Interviewer: The surface this nanobody covers is a largely helical, hydrophobic patch with acidic residues at its edges, on a bacterial carrier domain-containing protein.

The target is: MTKQDFIEKLEQLTEAESGTFTEKTVLGETARWDSLIIVGFMAMVDESMGFAPSPKDIAKCKTIGDLLTIVSSGIKG

The starting binder is: QVQLVESGGGLVQAGDSLRLSCAASGLTSSIKFMGWFRQAPGREREFVASIILKSGSSYGTDSVKGRFAISRDNAKNTMYLQMNSLKPEDTAVYYCAANGFGGGRLGPPYWGQGTQVTVSS

Backbone model:
Amino acid sequence: MTKQDFIEKLEQLTEAESGTFTEKTVLGETARWDSLIIVGFMAMVDESMGFAPSPKDIAKCKTIGDLLTIVSSGIKG
Amino acid sequence: QVQLVESGGGLVQAGDSLRLSCAASGLTSSIKFMGWFRQAPGREREFVASIILKSGSSYGTDSVKGRFAISRDNAKNTMYLQMNSLKPEDTAVYYCAANGFGGGRLGPPYWGQGTQVTVSS
């Protein structure tokens, strides 16, 4: 999937308005980021990319850009 | 209708093991993951472990890493949490949860009623 596709899926997952997220968007401030959203994110990545990122790696992330880094193997150009 | 029923909780001594079961019924294809959460008195409900139904991938939080293992019996629609080397800080009500997607967004979670685990020192 592309970077833009990933960001759009995060908007859908968190019920944010389309076009409002960027790589600088802060998790838990601008983007809803509770335990259920985190597990939902793991399931979304598994469905889209074939692997589930670990909650430990996710817990180190502060922005959407950080999430892109931990799933970078599934992102196209 | 999705229903989740936990069992296997109880009072045990530190160092003991317990296995929790979550019997699920009414799971639809939209349900993508199941997991265990726990809530100690006066604290927020916290993630313990999850399993992604499609891949079988699982992960537990750091505080239970190497001690707890989540697994699933697909034929019985039952998820398990094997808890080894129990500590007093594991004392909590343990909840089974199931969730999935609708229209690309996370739907409301389904929660069980909870099972009490008490670990005495």

How should I read the results?

Designer: Structures and outcomes alike are computed, with no experiment behind them. Numbering runs sequentially along each chain, without antibody conventions. Each mutant is compared with the parent sequence, the best design up to that point.

Interviewer: In CDR2, the binder's Tyr59 rests on the target's Met42 and Pro55. How does Tyr59Arg change binding?

Designer: It erodes predicted binding, and no reliable pose emerges. A charged, flexible chain probably covers those nonpolar residues less well than a ring.

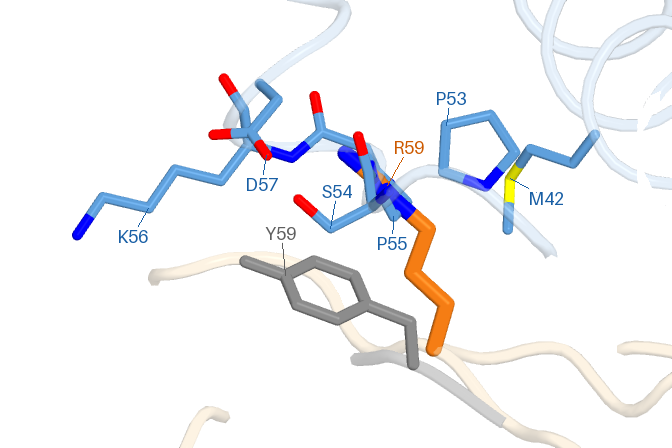
Tyr59Arg, laid onto the parent's pose near target Met42 and Pro55, with the old side chain gray, the new one orange and target residues blue. The close-ups each come from a single predicted structure, whose polar contacts are dashed; the text follows the consensus of the predictions, so the two can differ.

Interviewer: Also in CDR2, Ile52 lies against target Met42, Ala43 and Asp46, while Ser55 hydrogen-bonds to Asp46. Could Ile52Glu + Ser55His cost some grip?

Designer: Yes, the predicted grip loosens greatly, leaving the pose uncertain. Glutamate would bring negative charge beside Asp46, though histidine may share the blame.

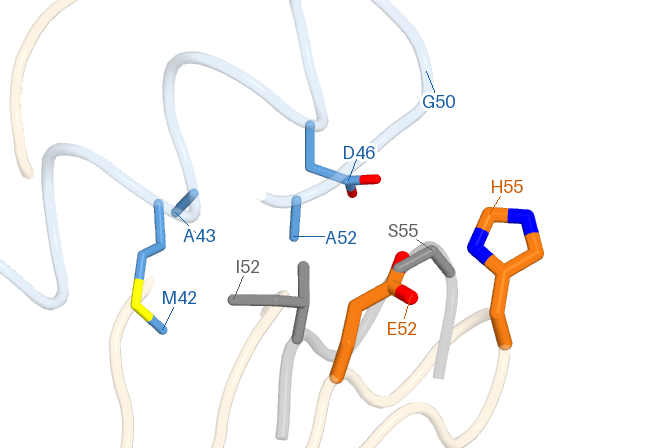
Ile52Glu + Ser55His near target Met42, Ala43 and Asp46.

Interviewer: In CDR1, Lys32 forms a salt bridge with target Glu47, and Phe33 covers target Val39, Gly40 and Ala43. Is binding better with Lys32Asn + Phe33Tyr?

Designer: No, it is predicted to be worse, with no dependable placement. Losing the charge pair or burying a hydroxyl could each explain that.

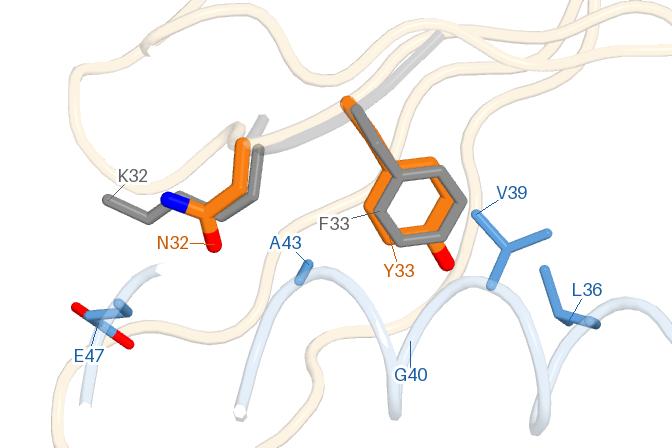
Lys32Asn + Phe33Tyr near target Val39, Gly40, Ala43 and Glu47.

Interviewer: In CDR3, Gly104 grazes target Gln12 and Leu13, and Leu106 sits on target Leu36 and Ile37. With Tyr59 on Met42 and Pro55, is there any benefit from Tyr59Arg + Gly104Leu + Leu106Gln?

Designer: None. It's a large predicted liability, and the pose is unresolved. Tyr59Arg already hurts alone, and making the hydrophobic Leu106 polar may add to the damage.

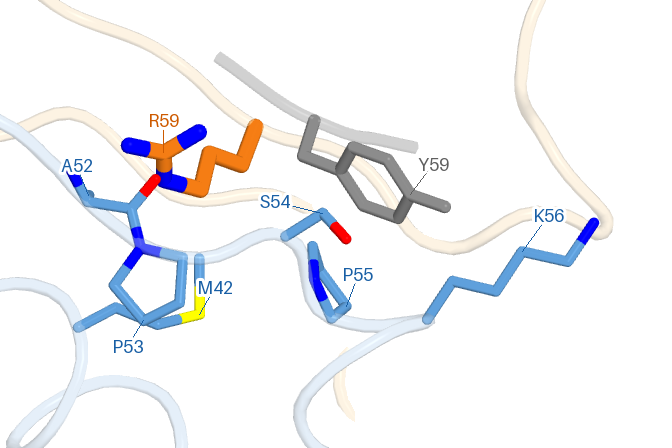
Tyr59Arg, from the triple mutant, near target Met42 and Pro55.

Interviewer: CDR3's Phe101 contacts target Leu13, Gly40, Ala43 and Met44, adjoining Phe33's patch. Should I expect Phe33Ile + Phe101Asn to leave binding intact or change it?

Designer: Expect a change, much for the worse. The model cannot place the binder reliably. Removing both rings probably leaves too little nonpolar cover on the helix.

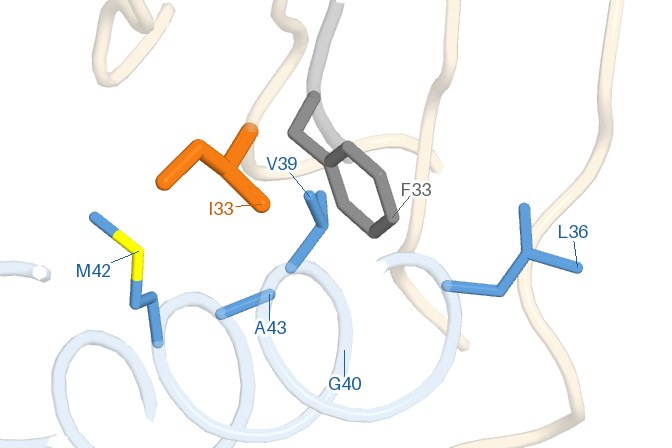
Phe33Ile, from the double mutant, near target Val39, Gly40 and Ala43.

Interviewer: CDR2's Ser57 only brushes target Asp46 and Ala52, whereas Phe33 lies on the helix around Val39. Is binding enhanced by Phe33Pro + Ser57Met?

Designer: No, predicted binding is diminished, without a trustworthy pose. Proline gives up the ring and constrains the backbone, a plausible cause, although methionine's part is unknown.

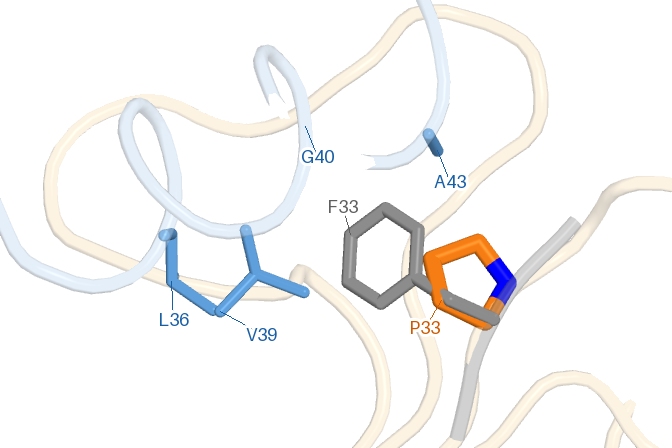
Phe33Pro, laid onto the parent's pose near target Val39, Gly40 and Ala43.

Interviewer: Return to Lys32, paired with target Glu47, and Ile52, on target Met42, Ala43 and Asp46. What does Lys32Asp + Ile52Pro do?

Designer: It badly erodes predicted binding, and no clear pose forms. Aspartate could repel Glu47, while proline could distort CDR2.

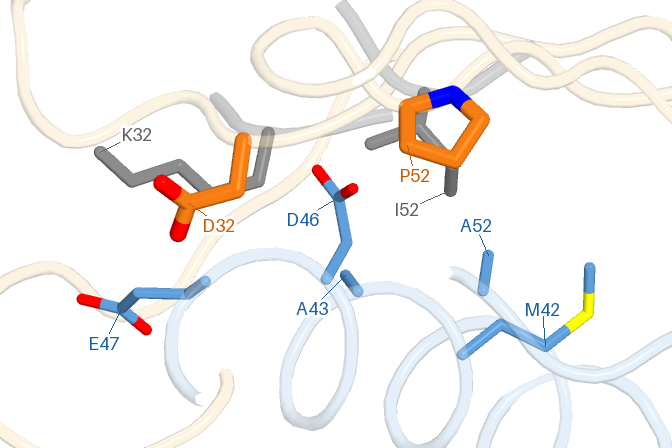
Lys32Asp + Ile52Pro near target Met42, Ala43, Asp46 and Glu47.

Interviewer: Could Lys32Asp alone, replacing that partner of Glu47, cost some grip?

Designer: Yes, the modelled grip loosens. Asp32 finds no lasting contact, and the binder's Arg105 in CDR3 leaves target Glu15. This single mutation suggests that positive charge suits position 32 better than negative.

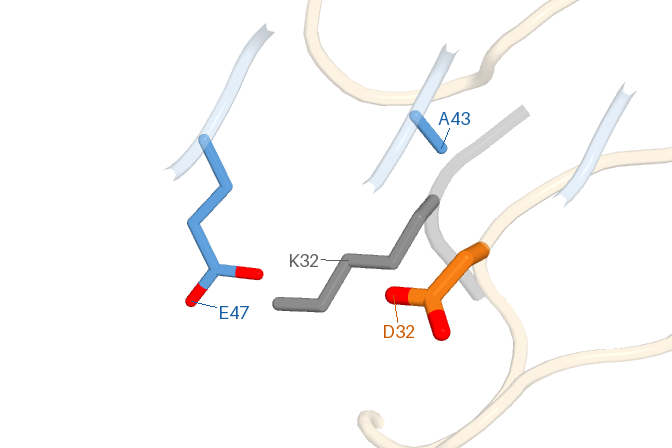
Lys32Asp near target Ala43 and Glu47.

Interviewer: In the parent, Lys32 meets Glu47, Phe101 covers the patch around Met44, and Arg105 touches Glu15. Is binding better with Lys32Tyr + Phe101Tyr + Arg105Lys?

Designer: No, worse in the prediction. Tyr32 lies on target Ala43 and Glu47 and hydrogen-bonds to the latter's backbone. Tyr101 contacts Leu13, Met44 and Glu47, while Lys105 merely skims Gln12. The binder's Tyr59 gains Ala52, but its Leu106 loses Leu36. The new contacts apparently fail to repay the lost salt bridge and packing.

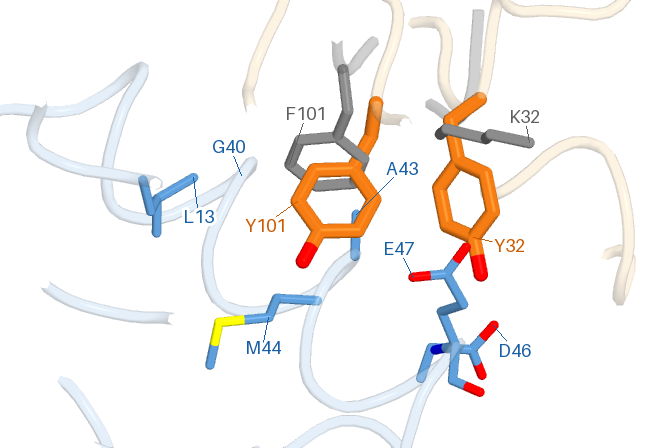
Lys32Tyr + Phe101Tyr, from the triple mutant, near target Leu13, Ala43, Met44 and Glu47.

Interviewer: Gly102 in CDR3 has no persistent target contact. Any benefit from Gly102Val?

Designer: Yes, a large predicted benefit, and this becomes the parent sequence. Val102 makes no stable contact either, but the binder's Gly104 gains a backbone-to-backbone hydrogen bond with target Leu13, and Tyr59 reaches target Ser35 and Ile38. Meanwhile, Phe33 loses Gly40 and the binder's Pro109 loses Leu36. Valine restricts the backbone more than glycine, so it may steady a useful loop shape.

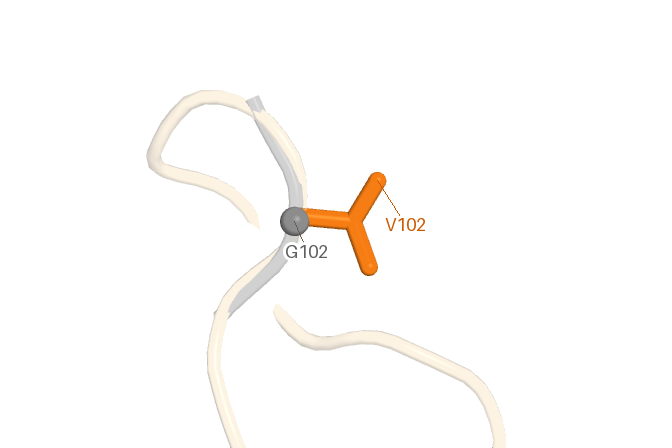
Gly102Val, with no target residue near enough to draw.

Interviewer: Ser55 now just grazes target Asp46 and Ala52, and Tyr59 covers target Ser35, Ile38, Val39 and Pro55. Should Ser55Asp + Tyr59Phe leave binding intact?

Designer: Yes, predicted binding is about the same, and the parent stays. Phe59 keeps those contacts and adds Met42, suggesting the ring matters more than the hydroxyl. Asp55 puts like charge near Asp46, while the binder's Lys54 gains a hydrogen bond to Asp46's backbone. These effects may cancel.

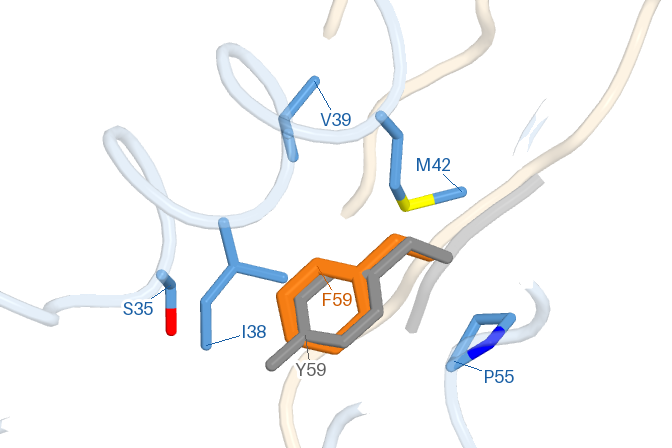
Tyr59Phe, from the double mutant, near target Ser35, Ile38, Val39, Met42 and Pro55.

Interviewer: Ile52 still covers Met42, Ala43 and Asp46, with Ser55 lightly touching Asp46 and Ala52, and Ser57 lightly touching Met42 and Ala52. Is binding enhanced by Ile52Val + Ser55Arg + Ser57Asn?

Designer: No, it is predicted to weaken. Yet Arg55 forms a salt bridge with Asp46, hydrogen-bonds to target Gly50's backbone and touches target Phe51. Asn57 settles on Ala52, and Phe33 regains Gly40. The shorter Val52 loses Asp46, which may matter, but the contacts don't clearly explain the decline.

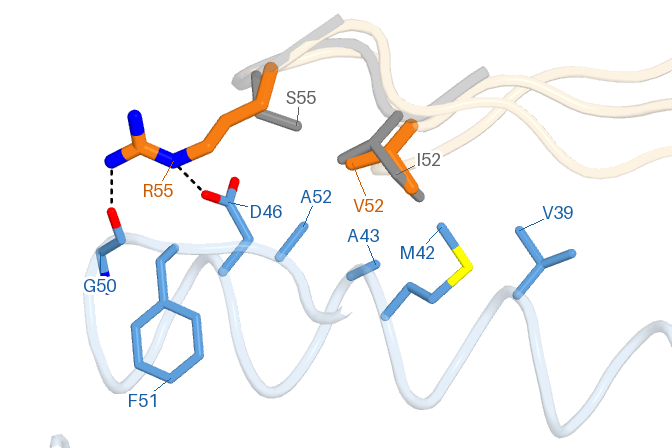
Ile52Val + Ser55Arg, from the triple mutant, near target Met42, Asp46, Gly50 and Phe51.

Interviewer: CDR2's Lys54 leans on target Asp46, which Ile52 also touches along with Met42 and Ala43. How does Ile52Leu + Lys54Arg change binding?

Designer: It boosts predicted binding, and both mutations enter the parent sequence. Leu52 preserves isoleucine's contacts. Arg54 forms a salt bridge with Asp46 and a hydrogen bond to Gly50's backbone. Arginine's broad charged tip plausibly suits this acidic edge, though neither mutation is tested alone.

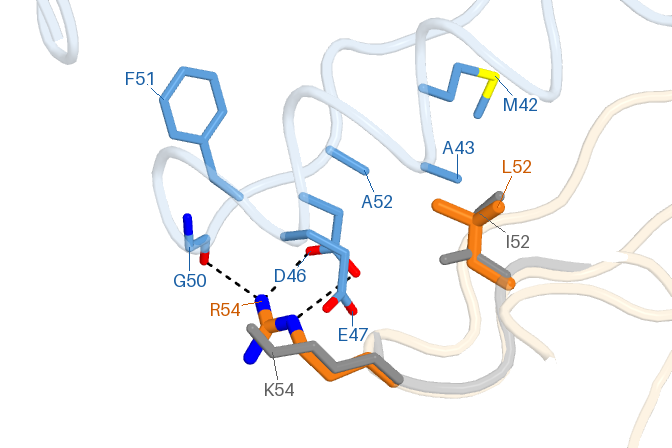
Ile52Leu + Lys54Arg near target Met42, Ala43, Asp46 and Gly50.

Interviewer: Lys32 pairs with target Glu47, and Arg105 rests against target Glu15. Could Lys32Ser + Arg105Leu cost some grip?

Designer: Yes, the computed grip loosens sharply. Ser32 hydrogen-bonds to Glu47, Leu105 shifts to Gln12, and Gly104 loses its bond with Leu13. Phe33 and Phe101 gain some packing, but that seems a poor trade for positive charge beside the glutamates.

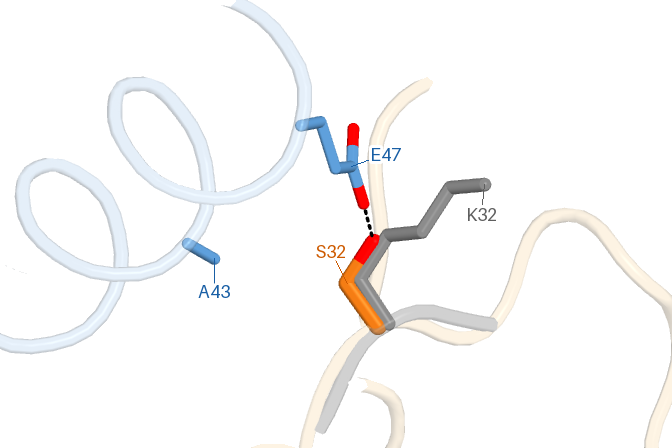
Lys32Ser, from the double mutant, near target Ala43 and Glu47.

Interviewer: Leu52 sits on Met42, Ala43 and Asp46, and Ser55 brushes Asp46 and Ala52. Is binding better with Leu52Arg + Ser55Asp?

Designer: No, far worse by prediction, with no convincing pose. An earlier mutant tolerates Asp55, so suspicion falls on arginine bringing bulk and charge to a mostly nonpolar spot.

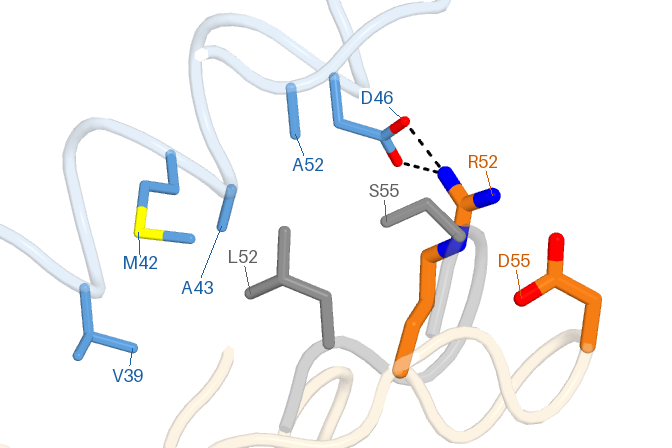
Leu52Arg + Ser55Asp near target Met42, Ala43 and Asp46.

Interviewer: CDR2's Ser58 skims target Met42 and Pro55. In CDR3, Phe101 covers target Gly40, Ala43 and Met44, while Gly107 has no regular contact. Any benefit from Ser58Thr + Phe101Leu + Gly107Ser?

Designer: Yes, a predicted benefit, so all three join the parent sequence. Thr58 remains marginal, Ser107 makes no lasting contact, and Leu101 only grazes its patch and Leu13. Phe33 recovers Gly40. The contacts explain little here, and a subtle change in loop shape is only a guess.

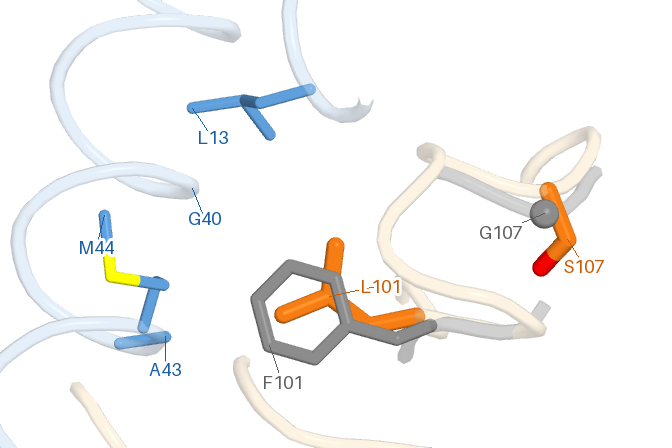
Phe101Leu + Gly107Ser, from the triple mutant, near target Leu13, Gly40, Ala43 and Met44.

Interviewer: Leu52 holds its place on Met42, Ala43 and Asp46, Leu101 grazes the Met44 patch, and Leu106 nestles against target Leu13, Leu36 and Ile37. Should Leu52Ala + Leu101Met + Leu106Arg leave binding intact or change it?

Designer: The predicted change is much for the worse, and the placement becomes unreliable. Alanine probably leaves a gap and arginine puts charge among hydrophobic residues, but their effects can't be separated from methionine's.

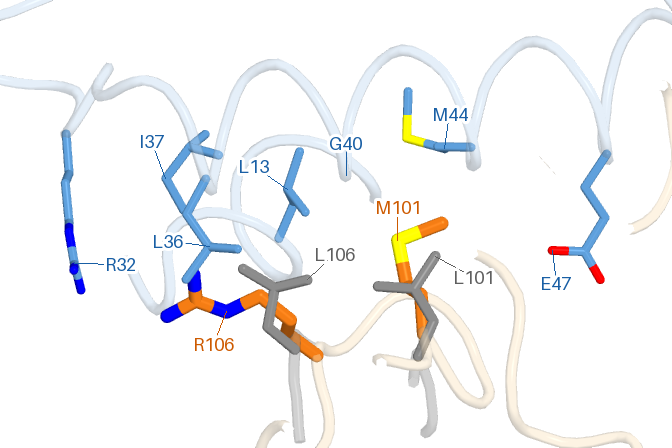
Leu101Met + Leu106Arg, from the triple mutant, near target Leu13, Leu36, Ile37 and Met44.

Interviewer: Arg54 holds target Asp46 by a salt bridge and a hydrogen bond to its backbone, and Leu106 spans Leu13, Leu36 and Ile37. Is binding enhanced by Arg54Gly + Leu106Val?

Designer: No, it is diminished in the model. Gly54 scarcely reaches Asp46, Ser55 loses a hydrogen bond to that residue, and Val106 retains only Leu36. Leu101 gains packing on Ala43 and Met44, but both shortened residues seem to give up useful reach.

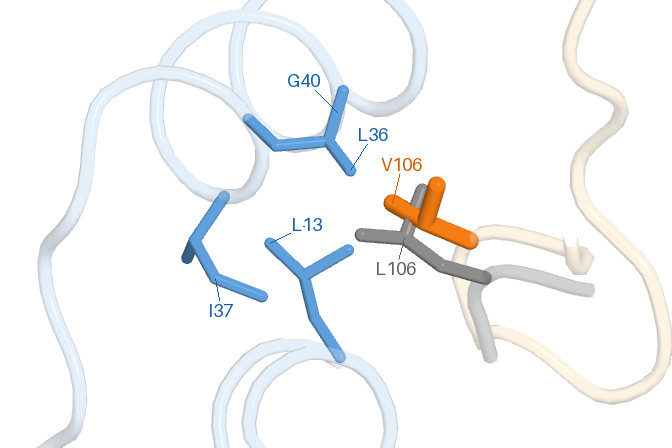
Leu106Val, from the double mutant, near target Leu13, Leu36 and Ile37.

Interviewer: With Leu52 on target Met42, Ala43 and Asp46, how does Leu52Phe change binding?

Designer: It severely erodes predicted binding. Phe52 keeps those contacts and adds target Ala52, and Arg54 gains backbone hydrogen bonds. However, Phe33 trades Leu36 and Gly40 for Ala43, and the binder's framework Phe47 loses Ser35. The larger ring may push the binder out of its fit.

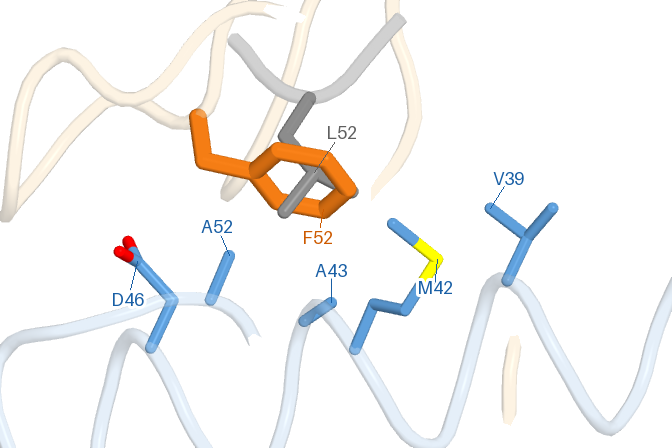
Leu52Phe near target Met42, Ala43, Asp46 and Ala52.

Interviewer: Which design comes out best overall?

Designer: The one carrying Ile52Leu + Lys54Arg + Ser58Thr + Phe101Leu + Gly102Val + Gly107Ser. Its interface is modelled with confidence, and its predicted binding is far better than the start's.

Its sequence is: QVQLVESGGGLVQAGDSLRLSCAASGLTSSIKFMGWFRQAPGREREFVASILLRSGSTYGTDSVKGRFAISRDNAKNTMYLQMNSLKPEDTAVYYCAANGLVGGRLSPPYWGQGTQVTVSS

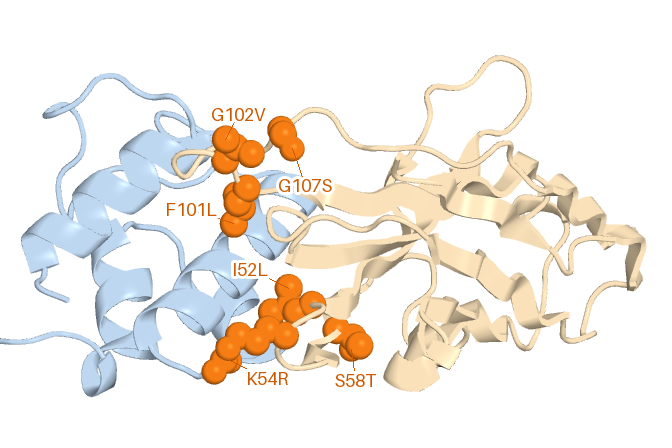
The whole final complex, with the target pale blue, the binder pale orange and side chains that differ from the start as orange spheres.

Interviewer: What does this target want from a binder?

Designer: The predictions favor a hydrophobic center. The binder's Phe33 and framework Phe37 and Phe47 together cover the target around Leu36 and Val39, and an aromatic ring at 59 spans Ile38, Met42 and Pro55. A medium-sized aliphatic residue suits 52, against Met42 and Ala43, while leucine at 106 reaches Leu13, Leu36 and Ile37.

Around the edge, they favor positive charge, with the binder's Lys32, Arg54 and Arg105 meeting the target's Glu47, Asp46 and Glu15, respectively. In CDR3, they favor valine at 102, apparently for a loop shape that lets Gly104 bond to target Leu13.

They argue against charge or a bulky ring at 52, arginine at 59, polar or shorter residues at 106, and giving up Phe33 or the edge charges, although much of that evidence comes from combined mutations.